# Shaping a minibinder against a PIN domain protein

The target is a PIN domain-containing protein from Rickettsiales, or possibly one domain of it: MMEDNKNIILDASALIALLGDEKGCEVVEDLLPYAIMSSVNIAEVARFLVSASAMEIDKIQEVIDHLVPSTVPFDNKYAYITANMLSQTKALGLSLGDRACLALAIITGYPVYTADKIWEKLEIENLKVHLIR

The starting design is an 85-residue minibinder: MTKLEYAKKLLRRYFPNLTPRTIDVLAKIVLNVLKKHPNISVKDIVLYMISGGLLRGLTDEEFKEKIKEARKKYGGIFSDFEEEE

Co-folded model of the target and the binder:
């Protein structure tokens, strides 16, 4: 049986911090075995690697698939939950990908880790947000 | 050379554009697999990894079978590397 109390959500900025060897990358490295990411955030990370590394998309997929053990497809039910995050986030200018990440945290009940300090301003009930740096 | 350093060397060959940190993280994943499957070489684990193989839930026997497939496709890219026991 799975131990749900270890699972965590990463946003795109957290994984990018690892890939770019930024401050906080050690925290992300320790969390990777427990990481769950939205496929929307995977697309953001993949785009980062396309622009930063000149890697072919197949090799990028190999890297991400081995770093992140679990991804969640962005299906229609998930899309409407994400849309419902707008009222709680719009003053902060969060992207669609940010709202998808937050929606996933709400759906799962797991804490979310991010490099983006503006997420500290979120006042969403039952959401645990942690900065990696 | 340590097994970690050997794994990094193989991974840098295949992923030359990744940062040293990312190579280190991937190499540690390889070593965790080695701990669970000590009779499978670092080179073979890396070959399976780069072939898109998932690194969990396998017996040694299943792993060896999947490595045969990976060797057919990718085995030549490390042919100039010595095996490390």
């Amino acid at each position: 049986m799975m131990e749900d109390n270890k699972n965590i959500i990463l946003d795109a900025s957290a994984l990018i911090a690892l890939l770019g060897d930024e401050k906080g990358c050690e925290v992300v490295e320790d969390l990777l075995p427990y990481a769950i990411m939205s496929s929307v955030n995977i697309a953001e990370v993949a785009r980062f690697l396309v622009s930063a590394s000149a890697m072919e998309i197949d090799k990028i997929q190999e890297v991400i698939d081995h770093l992140v053990p679990s991804t969640v497809p962005f299906d229609n039910k998930y899309a409407y939950i994400t849309a419902n995050m707008l009222s709680q986030t719009k003053a902060l200018g969060l992207s669609l990908g940010d709202r998808a990440c937050l929606a996933l945290a709400i759906i799962t009940g797991y804490p979310v880790y991010t490099a983006d300090k503006i997420w500290e301003k979120l006042e969403i009930e039952n959401l645990k947000v942690h900065l990696i740096r | 050379m340590t097994k970690l350093e050997y794994a990094k060397k193989l991974l840098r060959r295949y992923f030359p554009n990744l940062t040293p940190r990312t190579i280190d993280v991937l190499a540690k994943i390889v070593l965790n697999v080695l701990k669970k499957h000590p009779n499978i070489s670092v080179k073979d684990i890396v070959l399976y990894m780069i072939s898109g193989g998932l690194l969990r839930g396998l017996t040694d026997e299943e792993f060896k079978e999947k490595i045969k497939e990976a060797r057919k496709k990718y085995g030549g890219i490390f042919s100039d590397f010595e095996e490390e026991e």

The site on the target is mostly helical. It offers hydrophobic side chains, including L18, L19, L32, M55, V63 and L67, alongside K59, H66 and the acidic D21, E26, E29, E62 and D65. All structures and binding outcomes here come from computation, and none has been measured.

## The binder's loops and first helix

Binder L55, in a loop, rests against target H66. What is the verdict on L to E at position 55? Beneficial, by prediction, and this mutant becomes the running best. The glutamate makes no steady contact, but binder L54 now lies against H66. Perhaps a polar residue at 55 lets the loop present its neighbor to the target.

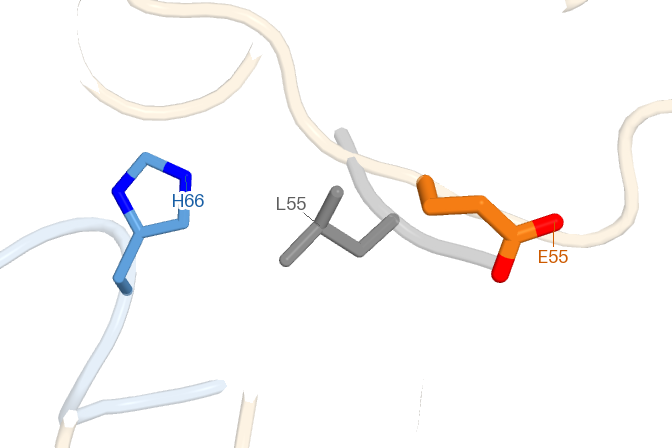
L to E at position 55 beside target H66, with the old side chain gray, the new one orange and target residues blue. The close-ups each come from a single predicted structure, whose polar contacts are dashed; the description keeps to bonds found in a majority of the models.

Binder Y14, in the first helix, leans on target K59, makes a backbone hydrogen bond with it and also hydrogen-bonds to target E62. Binder L54 touches target D65 and H66. Is binding diminished by Y to F at position 14 together with L to P at position 54? Yes, predicted binding is diminished, and neither is kept. F14 holds on to K59 but has no hydroxyl for E62, while P54 loses steady contact. Either loss could be responsible.

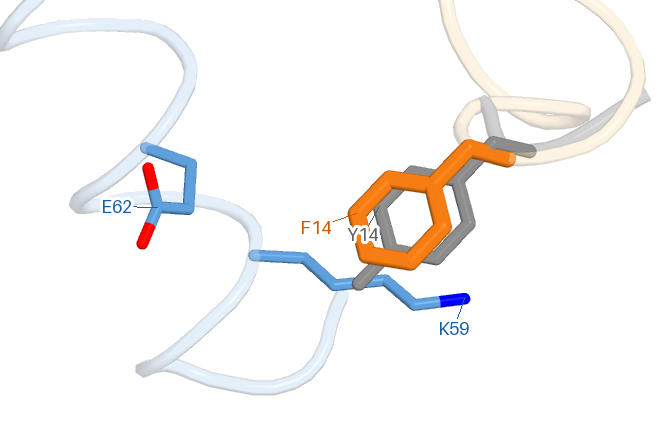
Y to F at position 14, with target K59 and E62.

Could Y to W at position 14, replacing that same partner of target K59 and E62, boost binding? No, modelled binding stays about level, so tyrosine remains. Tryptophan preserves the K59 contacts and the E62 hydrogen bond, and binder F15 now touches E62. The indole NH can apparently stand in for the hydroxyl.

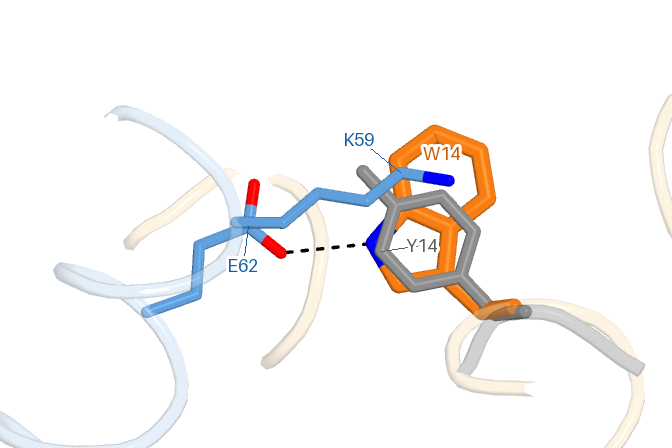
Y to W at position 14, with target K59 and E62.

Next door, binder loop residue F15 sits against target K59 and V63. With F to Y at position 15, would the complex be more or less stable? More stable, as computed, and the replacement is kept. Tyrosine retains the packing and adds a hydrogen bond to target E62, the likely source of the gain.

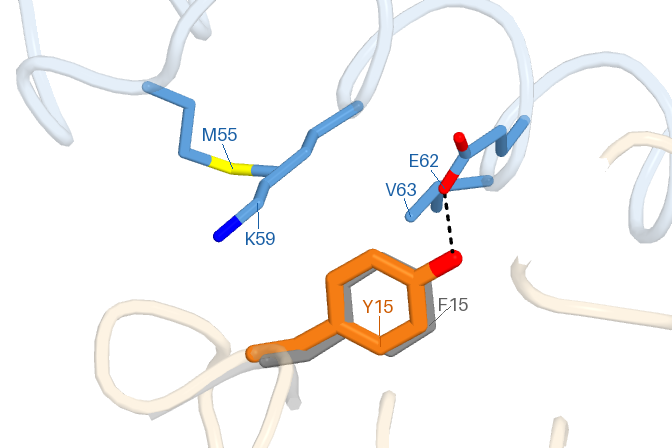
F to Y at position 15, with target M55, K59, E62 and V63.

## The second and third helices

In the second helix, binder R21 lies against target L18, D21 and C25 and forms salt bridges with D21, E26 and E29. Binder V25 touches target E29 and L67, and binder Y14 still holds target K59. Assume Y to F at position 14, R to S at position 21 and V to L at position 25 go in together. Is binding predicted to drop? Yes, steeply, and the running best stands. The mutant cannot be placed on the target with confidence, so its contacts are unknown. Losing arginine's charge is a plausible cause, but the effects cannot be separated.

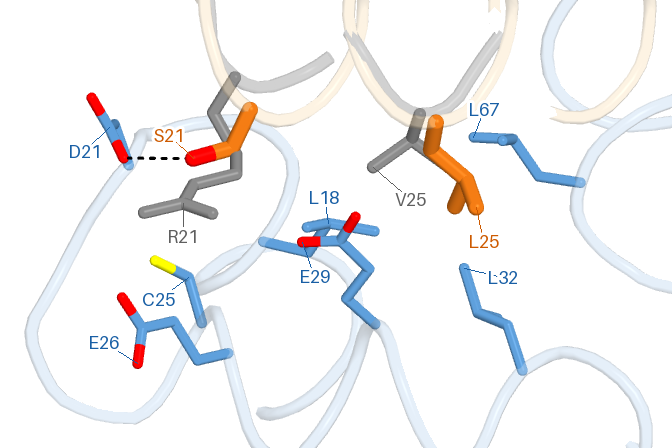
R to S at position 21 and V to L at position 25, with target residues including D21, E26, E29 and L67.

Binder L26 packs against target L67, and binder K28 forms a salt bridge with target E29. How is binding affected by L to M at position 26 plus K to E at position 28? Negatively, by a large predicted margin, so both are dropped. Methionine meets target V63 instead, and E28 has no steady partner. Binder R56 gains a hydrogen bond to the backbone of target P69, and binder D24 is no longer close to E29. Altered packing and a charge reversal near an acidic surface may both contribute.

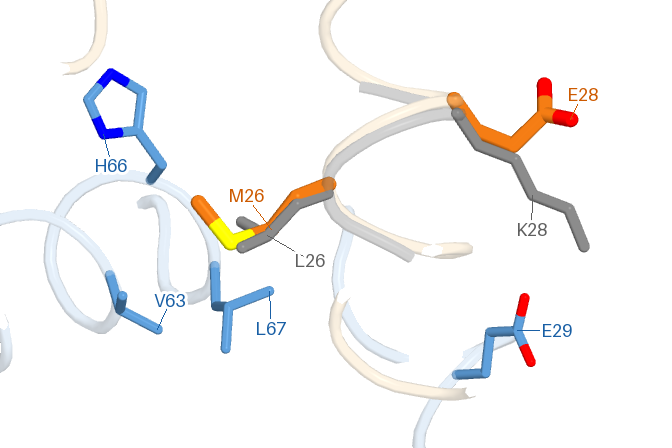
L to M at position 26 and K to E at position 28, with target E29, V63, H66 and L67.

Binder I50, in the third helix, only grazes target E62. What is the verdict on I to V at position 50? Neutral in the prediction, and isoleucine stays. Valine brushes E62 just as lightly, suggesting that the missing methyl group does little at the interface.

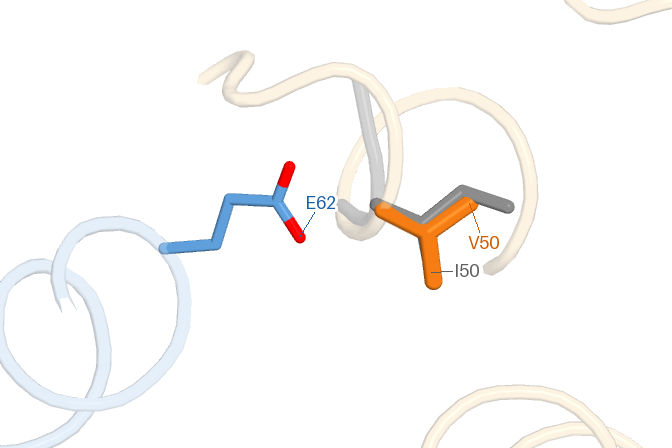
I to V at position 50, with target E62.

Back in the second helix, binder T22 touches target L19 and hydrogen-bonds to its backbone. Is binding diminished by T to L at position 22? Yes, computed binding weakens, and the mutant is set aside. Leucine reaches target L19 and L67 but gives up the hydrogen bond. Binder Y14 also loses its backbone bond with target K59, while binder L18 and V25 lose target V63 and L67, respectively. The bulkier side chain may push the binder out of place.

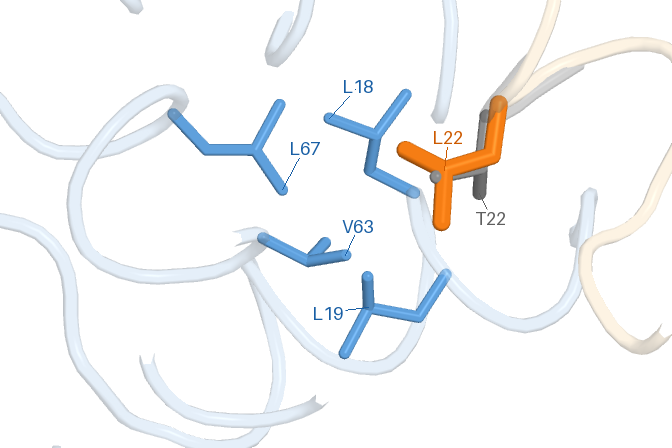
T to L at position 22, with target L18, L19, V63 and L67.

## From the first helix into the second

Binder Y14 currently contacts target K59 without a bond to E62. Binder N17, in a loop, touches target S53 and hydrogen-bonds to its backbone. Could Y to W at position 14 with N to Q at position 17 boost binding? Yes, a boost is predicted, and both join the running best. W14 keeps K59 and bonds to E62, while Q17 trades S53 for packing against target M55. Binder T22 loosens from target L19. Tryptophan alone is neutral in the earlier background, which hints at a role for glutamine, but position 15 has changed since, so the credit is uncertain.

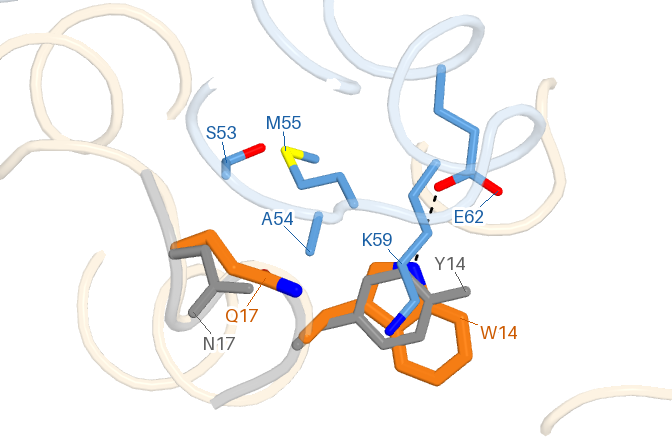
Y to W at position 14 and N to Q at position 17, with target S53, A54, M55, K59 and E62.

Binder L26 still rests on target L67. With L to I at position 26, would the complex be more or less stable? Less stable, as modelled, so leucine stays. Isoleucine only skims target V63 and L67. The two side chains are isomers, so shape probably matters here: branching next to the backbone seems to leave the contact poorly filled.

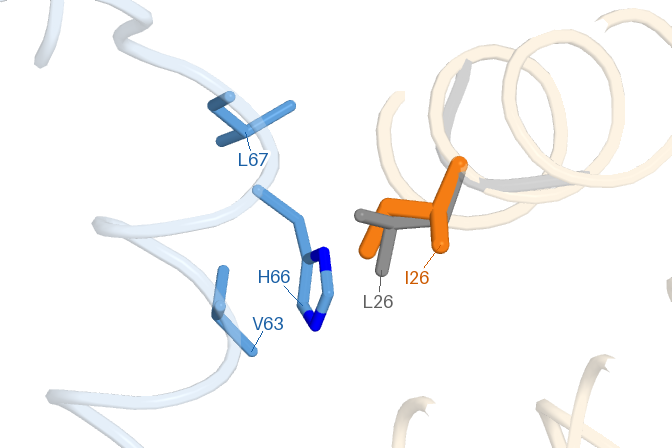
L to I at position 26, with target V63, H66 and L67.

Binder D24 sits near another negative charge, target E29. Assume D to S at position 24 is introduced. Is binding predicted to drop? No, it is predicted to stay level, and aspartate remains. Serine removes the like-charge pairing and makes no steady contact, suggesting that the repulsion costs little.

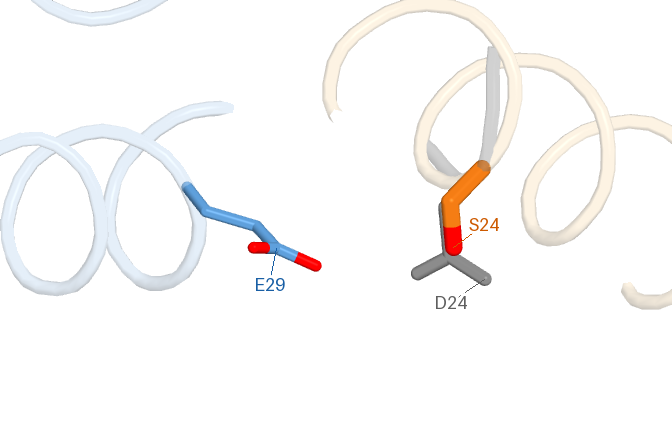
D to S at position 24, with target E29.

## Around target H66 and the acidic residues

Neither binder E55 nor binder D60, in the fourth helix, has a steady target partner. How is binding affected by E to L at position 55 with D to T at position 60? Negatively, by prediction, and neither is kept. L55 returns to target H66, binder L54 loses that contact, and binder R56 meets target P69. T60 finds no partner. This mirrors the first mutant, making position 55 the likelier cause.

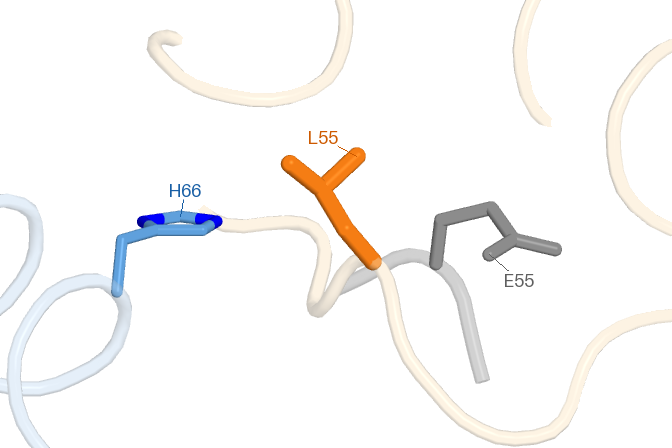
E to L at position 55, with target H66.

Binder R21 lies along target L18, D21 and C25, with salt bridges to D21 and E29. What is the verdict on R to S at position 21 alone? Detrimental to predicted binding, so arginine stays. Serine hydrogen-bonds to target D21 through backbone and side chain, and binder T19 gains contacts with target L18, L19 and D21. These apparently cannot make up for arginine's reach and charge.

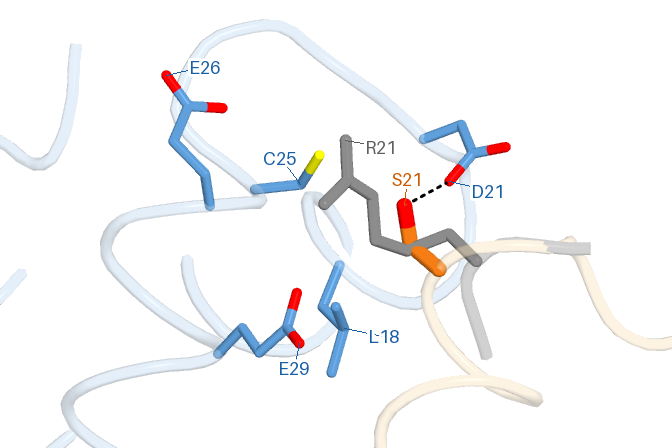
R to S at position 21, with target L18, D21, C25, E26 and E29.

Return to binder D24, still close to target E29. Is binding diminished by D to N at position 24? No, computed binding is about the same, and the running best is unchanged. The uncharged amide grazes E29, while binder T19 loses its hydrogen bond to the backbone of target L19. Again, removing this charge seems to offer little.

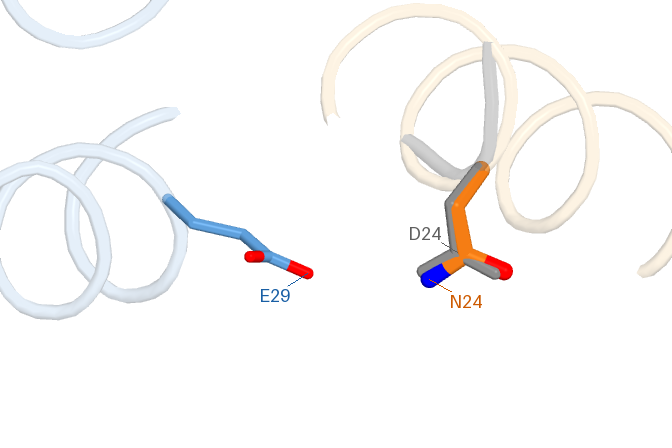
D to N at position 24, with target E29.

Binder Y15 packs against target K59 and V63 and hydrogen-bonds to E62. Could Y to F at position 15 boost binding? No, it is expected to reduce binding, and tyrosine stays. Phenylalanine touches target M55, K59, E62 and V63 but cannot form the bond. Comparisons in both directions now point to the value of the hydroxyl.

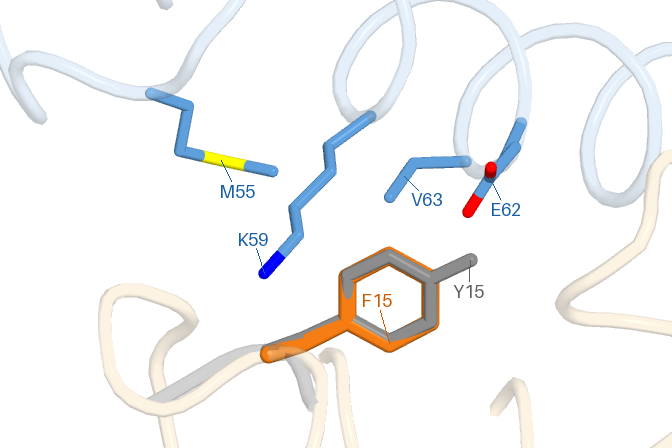
Y to F at position 15, with target M55, K59, E62 and V63.

Consider binder R21 again, with its salt bridges to target D21 and E29. With R to Q at position 21, would the complex be more or less stable? Less stable in the prediction, so arginine is retained. Glutamine touches D21 and hydrogen-bonds to E29, but the salt bridges and the packing against target L18 and C25 are gone. As with serine, a neutral polar group seems a poor substitute among these acids.

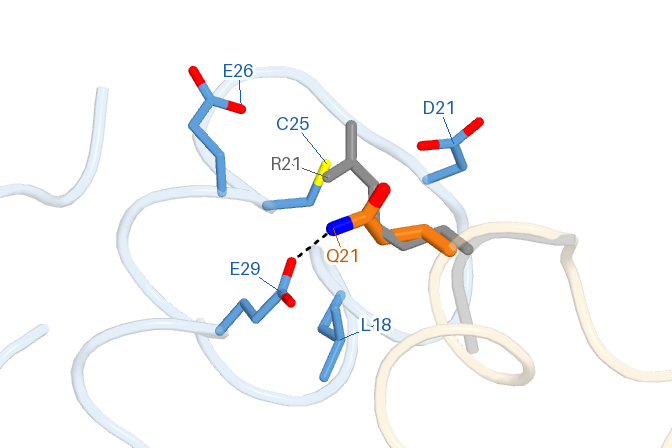
R to Q at position 21, with target L18, D21, C25, E26 and E29.

Binder L54 lies against target D65 and H66. Assume L to P at position 54 goes in alone. Is binding predicted to drop? Yes, a drop is predicted, and leucine stays. Proline touches H66 but loses D65, and the backbone hydrogen bond to H66 passes from binder G53 to binder M49. The rigid ring probably reshapes the loop while covering less of the target.

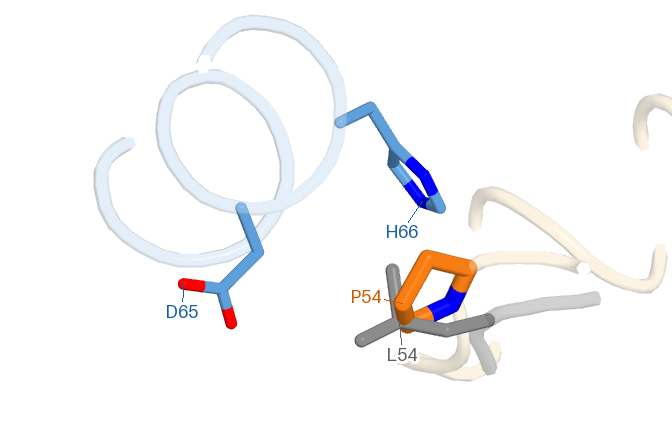
L to P at position 54, with target D65 and H66.

## The face of the second helix

Binder T22 now only brushes target L18, L19 and L67. Binder V25 touches target E29 and L67, and binder K28 forms a salt bridge with E29. How is binding affected by T to V at position 22, V to I at position 25 and K to R at position 28 together? Positively, as computed, and all three enter the running best.

V22 settles against target L19, I25 extends its contacts to target L18 and L32, and binder I29 meets target H66. R28 has no steady partner, binder T19 loses its bond to the backbone of target L19, and binder R21 leaves target L18. Fuller hydrophobic packing plausibly outweighs these losses, though no single replacement can take the credit.

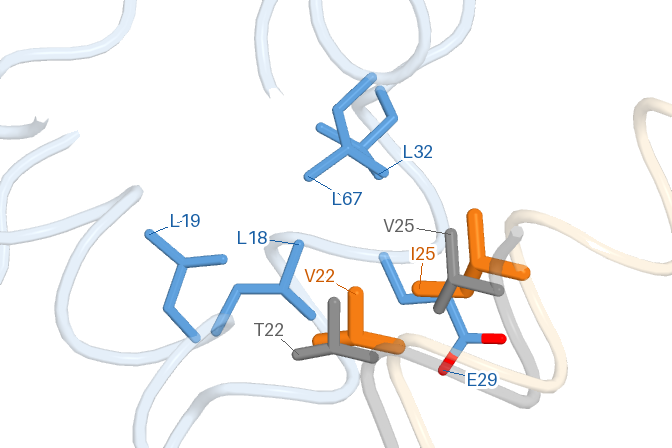
V to I at position 25 and T to V at position 22, with target L18, L19, E29, L32 and L67.

Binder I25 nestles among target L18, E29, L32 and L67. What is the verdict on I to K at position 25? Detrimental, by prediction, so isoleucine stays. Lysine keeps target L32 and L67, loses target L18 and forms no salt bridge with E29. Binder R21 regains target L18, but binder I29 loses target H66. An unpaired charge probably sits poorly among these leucines.

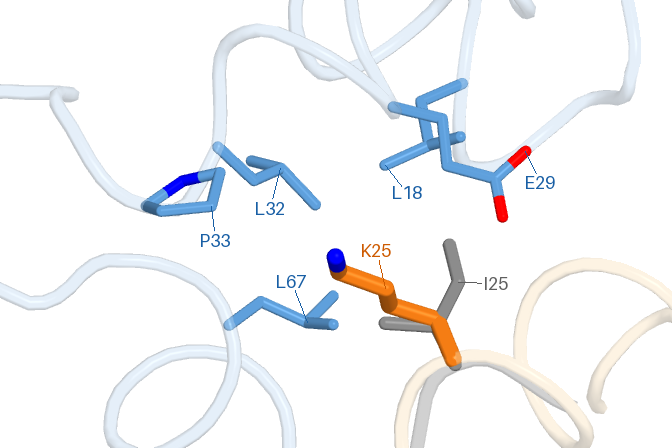
I to K at position 25, with target L18, E29, L32, P33 and L67.

## The whole interface

The best design overall has this sequence: MTKLEYAKKLLRRWYPQLTPRVIDILARIVLNVLKKHPNISVKDIVLYMISGGLERGLTDEEFKEKIKEARKKYGGIFSDFEEEE

It carries W14, Y15, Q17, V22, I25, R28 and E55. Its predicted binding is far better than that of the starting design, and its interface is modelled with confidence.

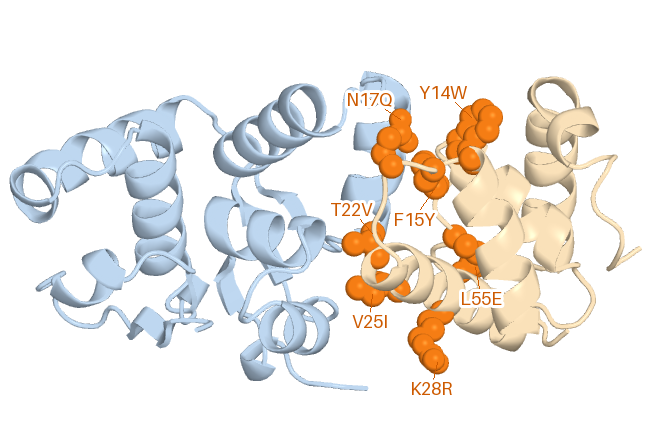
The final complex, with the target pale blue, the binder pale orange and side chains that differ from the start as orange spheres.

So what does this target want from a binder? Over target L18, L19, L32 and L67, the predictions favor closely fitted hydrophobic side chains, here binder V22, I25 and L26. Beside target D21 and E29, they favor the long, positive arginine at binder position 21. Near target K59 and E62, they favor aromatic rings that can donate a hydrogen bond: tyrosine at 15, and tyrosine or tryptophan at 14. Binder Q17 and L18 cover target M55, while binder I29, M49, G53 and L54 gather around target H66, with glutamate preferred to leucine at neighboring position 55.

The predictions argue against serine or glutamine at binder position 21, phenylalanine at 15, leucine at 22, lysine at 25, isoleucine at 26 and proline at 54, and strongly against methionine at 26 combined with glutamate at 28. Neutralizing position 24 or trimming position 50 is expected to change little.